User: The target is a contact-dependent growth inhibition system immunity protein from Curtobacterium.

Target sequence: MESSPPYPAFDSLMGGAFNQDWRDEWTSVDEVLSEAPADHPATRSALLSELLRIRETCSEADVVDLLESMGSGFRPEIDAHLNALGWVDRLVDRINALDATHE

Starting nanobody, numbered sequentially along the chain: EVQVVESGGGLVQPGGSLRLSCAASGFSSSMKILIMGWYRQAPGNQHERVAIIIFDGSTIYPDSVKGRFTISRDNAKNTGYLQMNSLKSEDTAVYYCAAILSFFISKKYWGQGTQVTVSS

Structure prediction before any mutation:
């Protein structure tokens, strides 16, 4: 029915910042995360809500499929040594840490 | 000590309504409740997720309760609510509240449960 992605903030991060060529622009996962446009509180809030919904409703295979559909070049097991749901949890933890320092 | 306490259970006739409450306490003001959820278990059955509310107010319901149950939260009181309408005998179960807090997302804090019985 809808043609747009169900998780637009996650799509922007994984399909945008972590696109197929991200390793040509960045030296590490942490560098991408520090430079991604997650500084704006509304963007962080939207991403956090999407990640929590993914965490509660998606299987490991569902998240792998999401990353592929977004055109991401990021491979959680290779690039972060996490399965796909583990990567989701790490992103939640990072956003919580960022929110604590900005409050 | 983080505590989650349910209340509001009881005996009700089919078609009736109940409102459950879930109060969370015992954590630092710097921590936020990311998710509050309601789960139920009848004897001999696995736990069933019946309602989730996320910090932004968005909700998740399984088809079995969609349209009949409504979850809400009052962040100022760290309290969540489950409004249960059009109750059926199959809704009979112990209802548990759970909360996930910031900084400890792998830990789910459970209440001790409140009995809901739908019977004529």
């Amino acid at each position: 029915m809808e043609s747009s992605p169900p998780y637009p903030a996650f799509d922007s991060l994984m399909g945008g910042a972590f696109n197929q060529d991200w390793r040509d622009e960045w030296t590490s996962v942490d560098e991408v995360l520090s430079e991604a446009p997650a500084d704006h509180p509304a963007t962080r809030s939207a991403l956090l809500s999407e990640l929590l919904r993914i965490r509660e409703t998606c299987s490991e295979a569902d998240v792998v499929d999401l990353l592929e559909s977004m055109g991401s070049g990021f491979r959680p097991e290779i690039d972060a040594h996490l399965n796909a749901l583990g990567w989701v949890d790490r992103l939640v933890d990072r956003i919580n840490a960022l929110d604590a320092t900005h409050e | 000590e983080v505590q989650v306490v349910e209340s509001g259970g009881g005996l009700v006739q089919p078609g009736g309504s109940l409102r459950l409450s879930c109060a969370a306490s015992g954590f630092s003001s710097s921590m936020k409740i990311l998710i509050m959820g309601w789960y139920r278990q009848a004897p001999g059955n696995q736990h069933e997720r019946v309602a989730i509310i996320i910090f932004d107010g968005s909700t998740i319901y399984p088809d079995s309760v969609k349209g009949r149950f409504t979850i809400s939260r009052d962040n100022a009181k760290n309290t969540g609510y489950l409004q249960m309408n059009s109750l059926k005998s199959e809704d009979t179960a112990v209802y548990y509240c759970a909360a996930i807090l910031s900084f400890f997302i792998s830990k789910k804090y459970w209440g001790q449960g409140t009995q809901v019985t739908v019977s004529s």

All structures and outcomes here are computed, not measured, with each effect reflecting how a prediction model rates the interface.

What does F103H do in the binder's CDR3?

Advisor: F103 rests against target N96 and A100. Replacing it is predicted to be advantageous. H103 makes no steady target contact, so the contacts do not explain the gain, though a smaller, more polar ring may suit the loop. F103H enters the parent sequence, on which the next candidate is built.

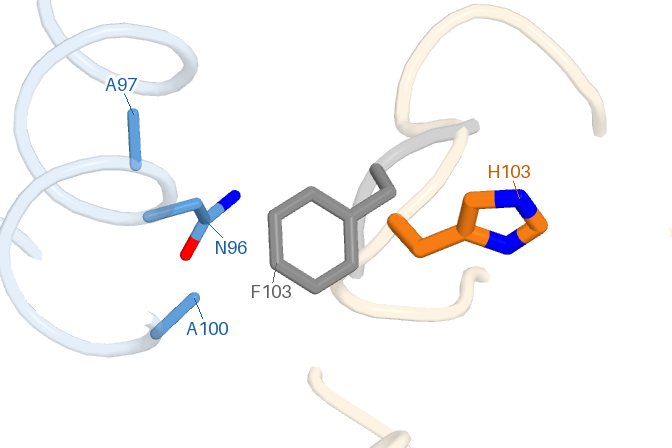
F103H beside target N96, A97 and A100, with the old side chain gray, the new one orange and target residues blue. Only one of the repeated predictions is pictured each time, with dashes for its possible hydrogen bonds; a bond that most other predictions lack is treated as absent in the text.

User: What about L34P in CDR1 with S58N in CDR2?

Advisor: L34 lies against target L52, while S58 grazes target S49 and R53. The pair is predicted to be severely damaging, and no reliable binding arrangement emerges. Proline restricts the backbone and may distort CDR1, but its effect cannot be separated from that of S58N.

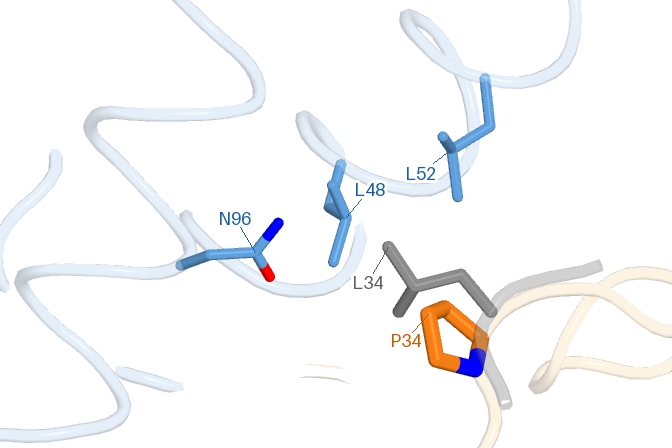
L34P with target L48, L52 and N96.

User: How do S102Y and I105W fare in CDR3?

Advisor: S102 has a backbone hydrogen bond to target N96. I105 has one to target R55 and sits against target D89 and V92. This candidate is predicted to be highly damaging. Y102 touches target N96, and W105 contacts target R55, D89, V92 and D93, hydrogen bonding to the last. Both backbone bonds disappear, however, suggesting that the bulky rings displace the loop.

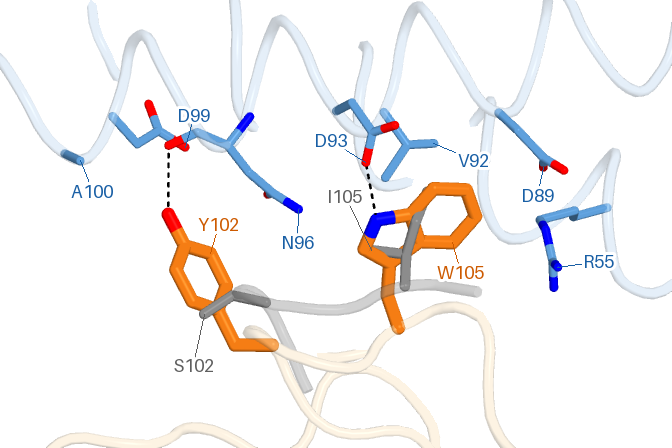
I105W and S102Y among target R55, D89, V92, D93 and N96.

User: And M31S with K32R in CDR1?

Advisor: Neither original residue touches the target steadily. Together, the substitutions are predicted to be advantageous. S31 still has no partner, but R32 forms a salt bridge with target D99. Arginine's longer reach and broad charged group may account for the gain, although M31S could contribute. Both join the parent sequence.

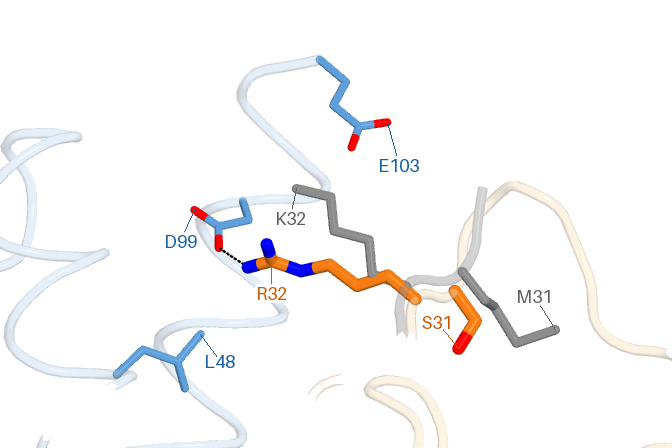
K32R and M31S with target L48, D99 and E103.

User: What happens with S102G and H103F?

Advisor: In CDR3, S102 makes its backbone bond to target N96, and H103 has no steady partner. The combination is predicted to be damaging. G102 keeps the bond, and binder F103, R32 and L34 all gain contacts with target N96, so the contacts do not explain the decline. Glycine may loosen the loop, and restoring phenylalanine undoes an earlier favorable substitution.

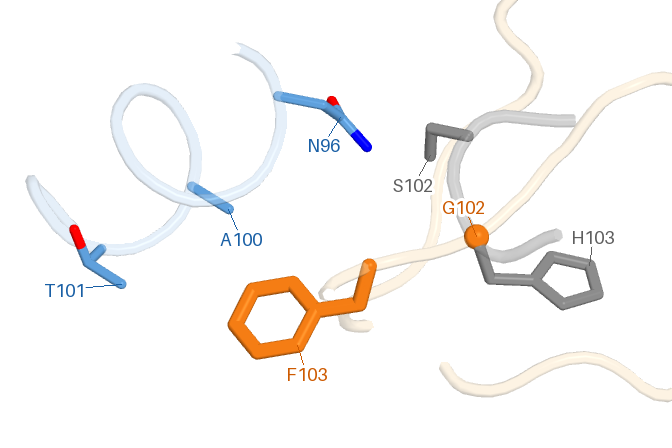
H103F and S102G near target N96, A100 and T101.

User: Suppose I35S, F55Y and I100S come together, one in each CDR?

Advisor: I35 contacts target L52 and E56, F55 covers target S45, L48, S49 and L52, and I100 brushes target R55 and E56. The effect is predicted to be severely damaging. The binder can no longer be placed with confidence. Weakened nonpolar packing around target L52 is a plausible cause, though no substitution is isolated.

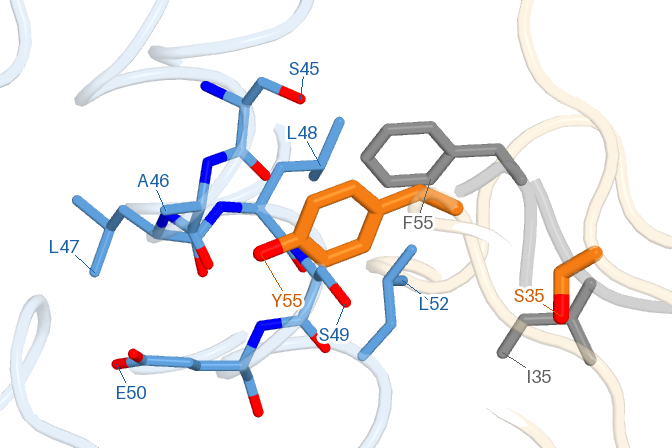
F55Y and I35S laid onto the parent pose, near target S45, L48, S49 and L52.

User: What if F55Y is paired with S102T?

Advisor: F55 spans that same helical patch, and S102 bonds through the backbone to target N96. This too is predicted to be highly damaging. Y55 keeps much of the packing and hydrogen bonds to target S45, while binder S58 gains a bond to target R53. T102 touches target N96 but loses the backbone bond. That loss, or the cost of taking tyrosine's hydroxyl out of water, may outweigh the new bonds.

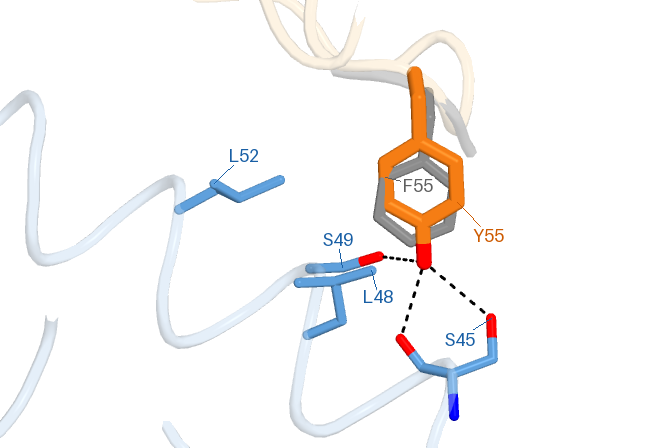
F55Y against target S45, L48, S49 and L52.

User: How about F55N and T59Y in CDR2?

Advisor: F55 lies across target S45, L48, S49 and L52, and T59 has a backbone bond to target R53. These substitutions are predicted to be damaging. Y59 preserves its bond. N55 hydrogen bonds to target S49 and touches L52, but gives up S45 and L48. Binder D56 and S58 gain contacts, which probably cannot make up for the ring's broad coverage.

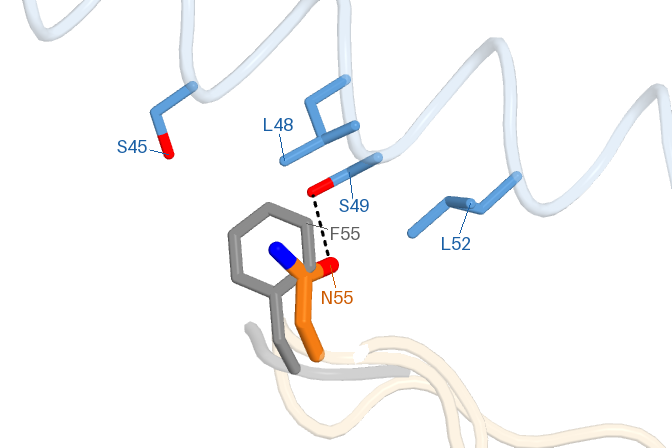
F55N beside target S45, L48, S49 and L52.

User: What comes of S30K in CDR1 with F104Y and K107P in CDR3?

Advisor: None of the three original residues has a steady target contact. Even so, the candidate is predicted to be severely damaging. K30 only grazes target E103, Y104 and P107 find no partner, and binder I105 loses contact with target D89. Proline may reshape CDR3, which would let a substitution harm the interface indirectly.

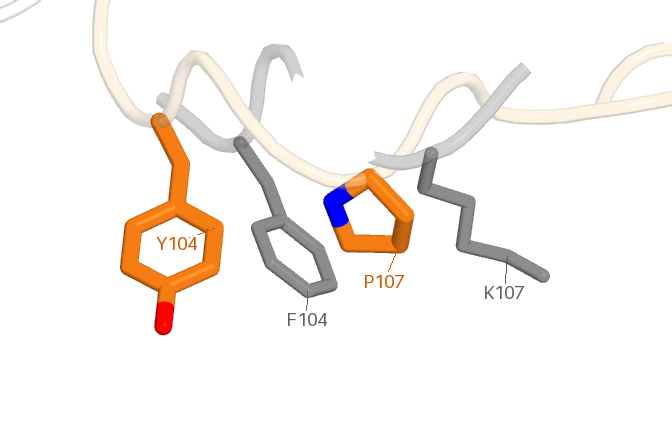
K107P and F104Y, with no target residue close enough to be drawn.

User: What does I35R do alone?

Advisor: I35, in CDR1, sits against target L52 and E56. Arginine here is predicted to be highly damaging, leaving no dependable model of the complex. Although target E56 offers an opposite charge, the site probably lacks room for such a long side chain.

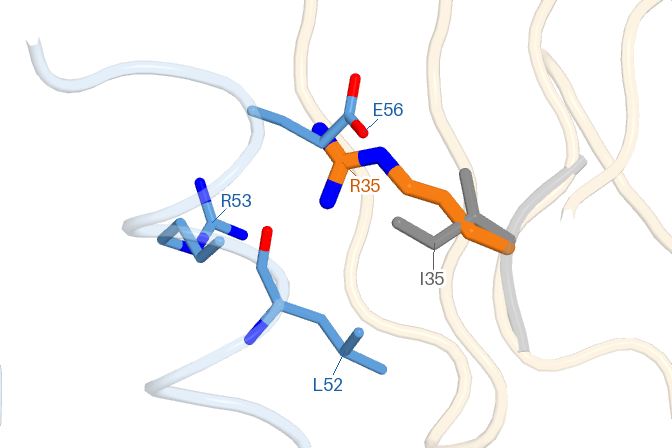
I35R laid onto the parent pose, with target L52, R53 and E56.

User: And L34Y, F55H and I105T together?

Advisor: L34 and F55 meet the patch around target L52, while I105 engages target R55, D89 and V92. Changing all three is predicted to be severely damaging. The binder's placement becomes uncertain. Making three hydrophobic contact residues more polar probably disrupts packing, but their individual shares are unknown.

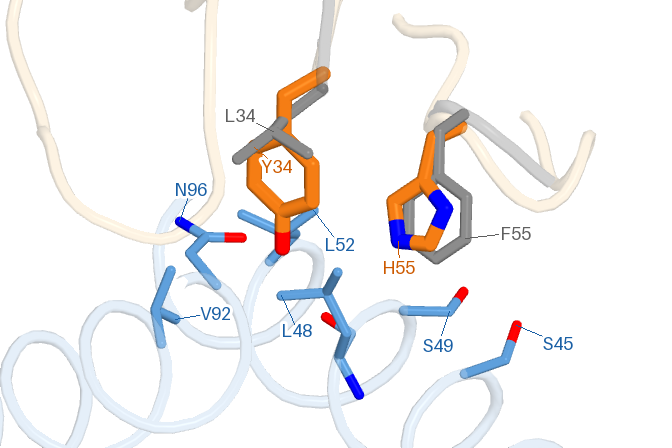
L34Y and F55H laid onto the parent pose, near target L48, S49, L52, V92 and N96.

User: How does CDR2 respond to D56S and I60F?

Advisor: D56 hydrogen bonds to target S49, and I60 leans on target R53 and T57. The pair is predicted to be damaging. S56 keeps the bond, but F60 touches only target T57. Elsewhere, binder I52 and S58 gain contacts, and I105 trades target D89 for N96. The ring may fit poorly and shift the binder, though losing aspartate's charge could also matter.

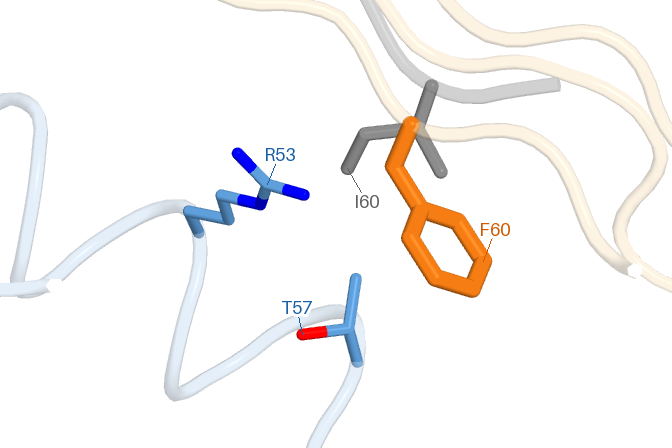
I60F next to target R53 and T57.

User: What about S31I, I100T and I105V?

Advisor: S31 has no steady partner, I100 skims target R55 and E56, and I105 bonds to target R55 while touching D89 and V92. This set is predicted to be highly damaging. I31 and T100 make no steady contact, and V105 retains only target V92. Binder Y39 and K108 gain polar contacts with target E56, but binder T59 loses its backbone bond to target R53. Losing the backbone bonds at binder positions 59 and 105 may be the main cost.

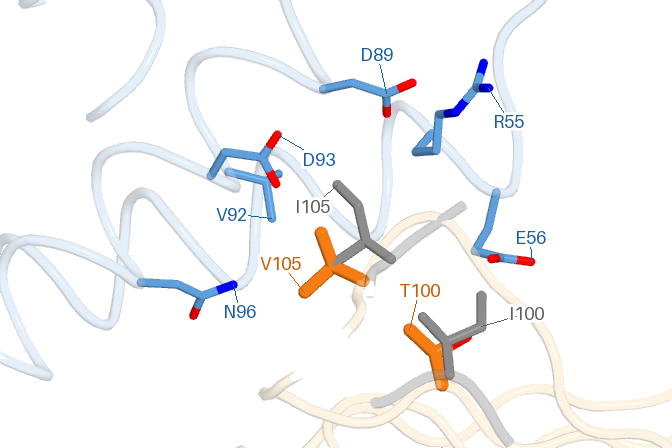
I105V and I100T with target R55, E56, D89 and V92.

User: What is the effect of I35T, F104N and S106Q?

Advisor: I35 contacts target L52 and E56. In CDR3, F104 has no steady partner and S106 brushes target R55. The candidate is predicted to be advantageous. T35 keeps target L52, N104 remains unengaged, and Q106 hydrogen bonds to target D89. Target E56 gains a hydrogen bond from binder Y39 and packing from binder R49 and I52. Smaller, still branched threonine may let these neighbors close in, while glutamine reaches farther than serine. None can be credited alone, and all three enter the parent sequence.

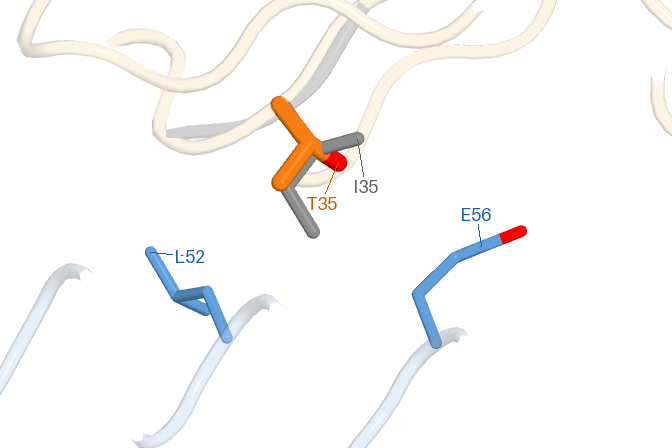
I35T beside target L52 and E56.

User: How do T35V, I54S and I105R compare with that parent sequence?

Advisor: T35 touches target L52, and I54 in CDR2 covers target S49, L52 and R53. I105 now lies against target R55, D89, V92 and D93, with its backbone bond intact. The substitutions are predicted to be severely damaging, and no convincing pose results. Serine may leave a gap in the packing, and arginine may fit badly despite the nearby aspartates.

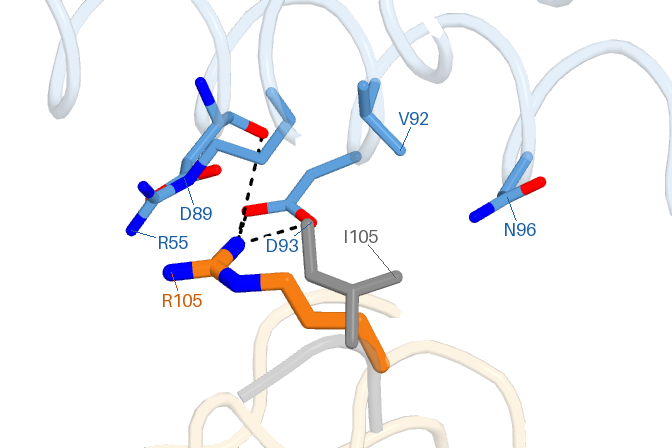
I105R among target R55, D89, V92, D93 and N96.

User: And T35N, D56A and I105F?

Advisor: T35 meets target L52, D56 bonds to target S49, and I105 occupies its site by target R55 and V92. Again the result is predicted to be highly damaging, with the complex left uncertain. Alanine cannot make the side-chain hydrogen bond, and phenylalanine may crowd its site, but any of the three could be responsible.

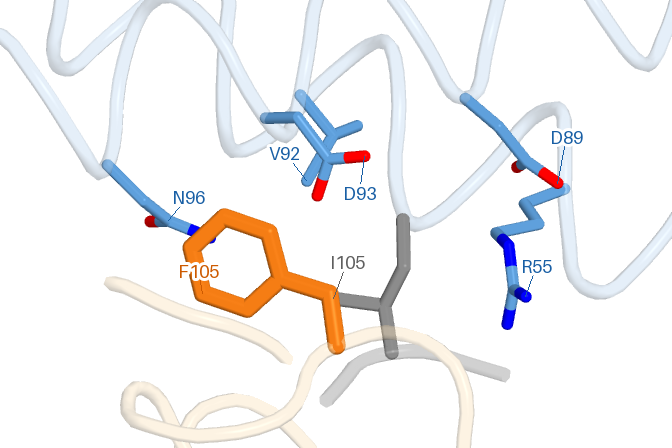
I105F laid onto the parent pose, with target R55, D89, V92 and D93.

User: What does S102R do by itself?

Advisor: S102 supplies the CDR3 backbone bond to target N96. Its replacement is predicted to be damaging. R102 touches target N96 and forms a salt bridge with target E103, but the backbone bond is lost, as is the bridge from binder R32 to target D99. The new charge pair apparently does not repay those losses.

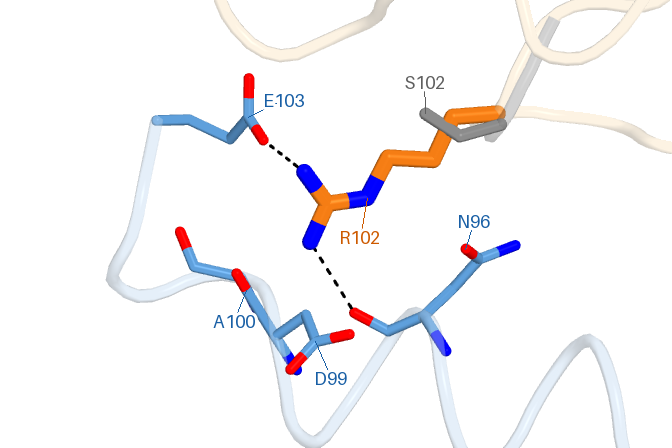
S102R near target N96, D99, A100 and E103.

User: And L34V?

Advisor: L34 in CDR1 rests on target L52. This conservative substitution is predicted to be severely damaging. V34 still touches that leucine, but binder T35 no longer does, and binder R49 loses its packing against target E56. Valine is shorter and branches closer to the backbone, which may push neighboring residues out of position.

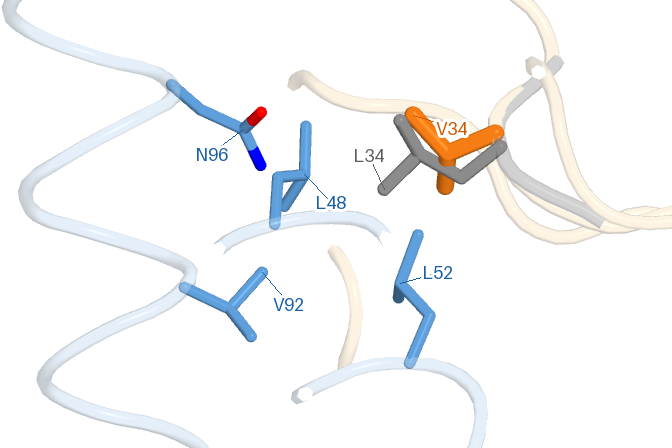
L34V with target L48, L52, V92 and N96.

User: Which design is best overall?

Advisor: It carries M31S, K32R, I35T, F103H, F104N and S106Q. Relative to the start, this combination is predicted to be strongly advantageous, and its interface is modelled with confidence.

Final sequence: EVQVVESGGGLVQPGGSLRLSCAASGFSSSSRILTMGWYRQAPGNQHERVAIIIFDGSTIYPDSVKGRFTISRDNAKNTGYLQMNSLKSEDTAVYYCAAILSHNIQKKYWGQGTQVTVSS

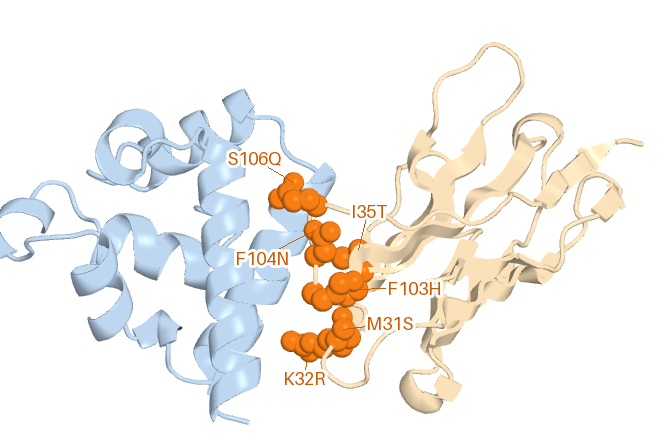
The whole final complex, with the target pale blue, the binder pale orange and side chains that differ from the start as orange spheres.

User: What does this target want from a binder?

Advisor: The predictions favor a hydrophobic center on the helix around target L52, made from binder L34, I54 and F55, with compact T35 alongside and I60 against target R53 and T57. In CDR3, they favor isoleucine at 105, by target R55 and V92, and serine at 102, whose backbone bond to target N96 is lost in every candidate with a larger residue there.

Around that center, they favor polar partners: binder R32 for target D99, D56 for target S49, Q106 for target D89, and framework Y39 and R49 for target E56.

The clearest things to avoid, each seen alone, are valine at binder position 34 and arginine at 35 or 102. Loop prolines and replacements of F55 or I105 also look unfavorable, though they appear only alongside other substitutions. In general, the predictions favor keeping the existing packing and backbone hydrogen bonds over trading them for new side-chain contacts.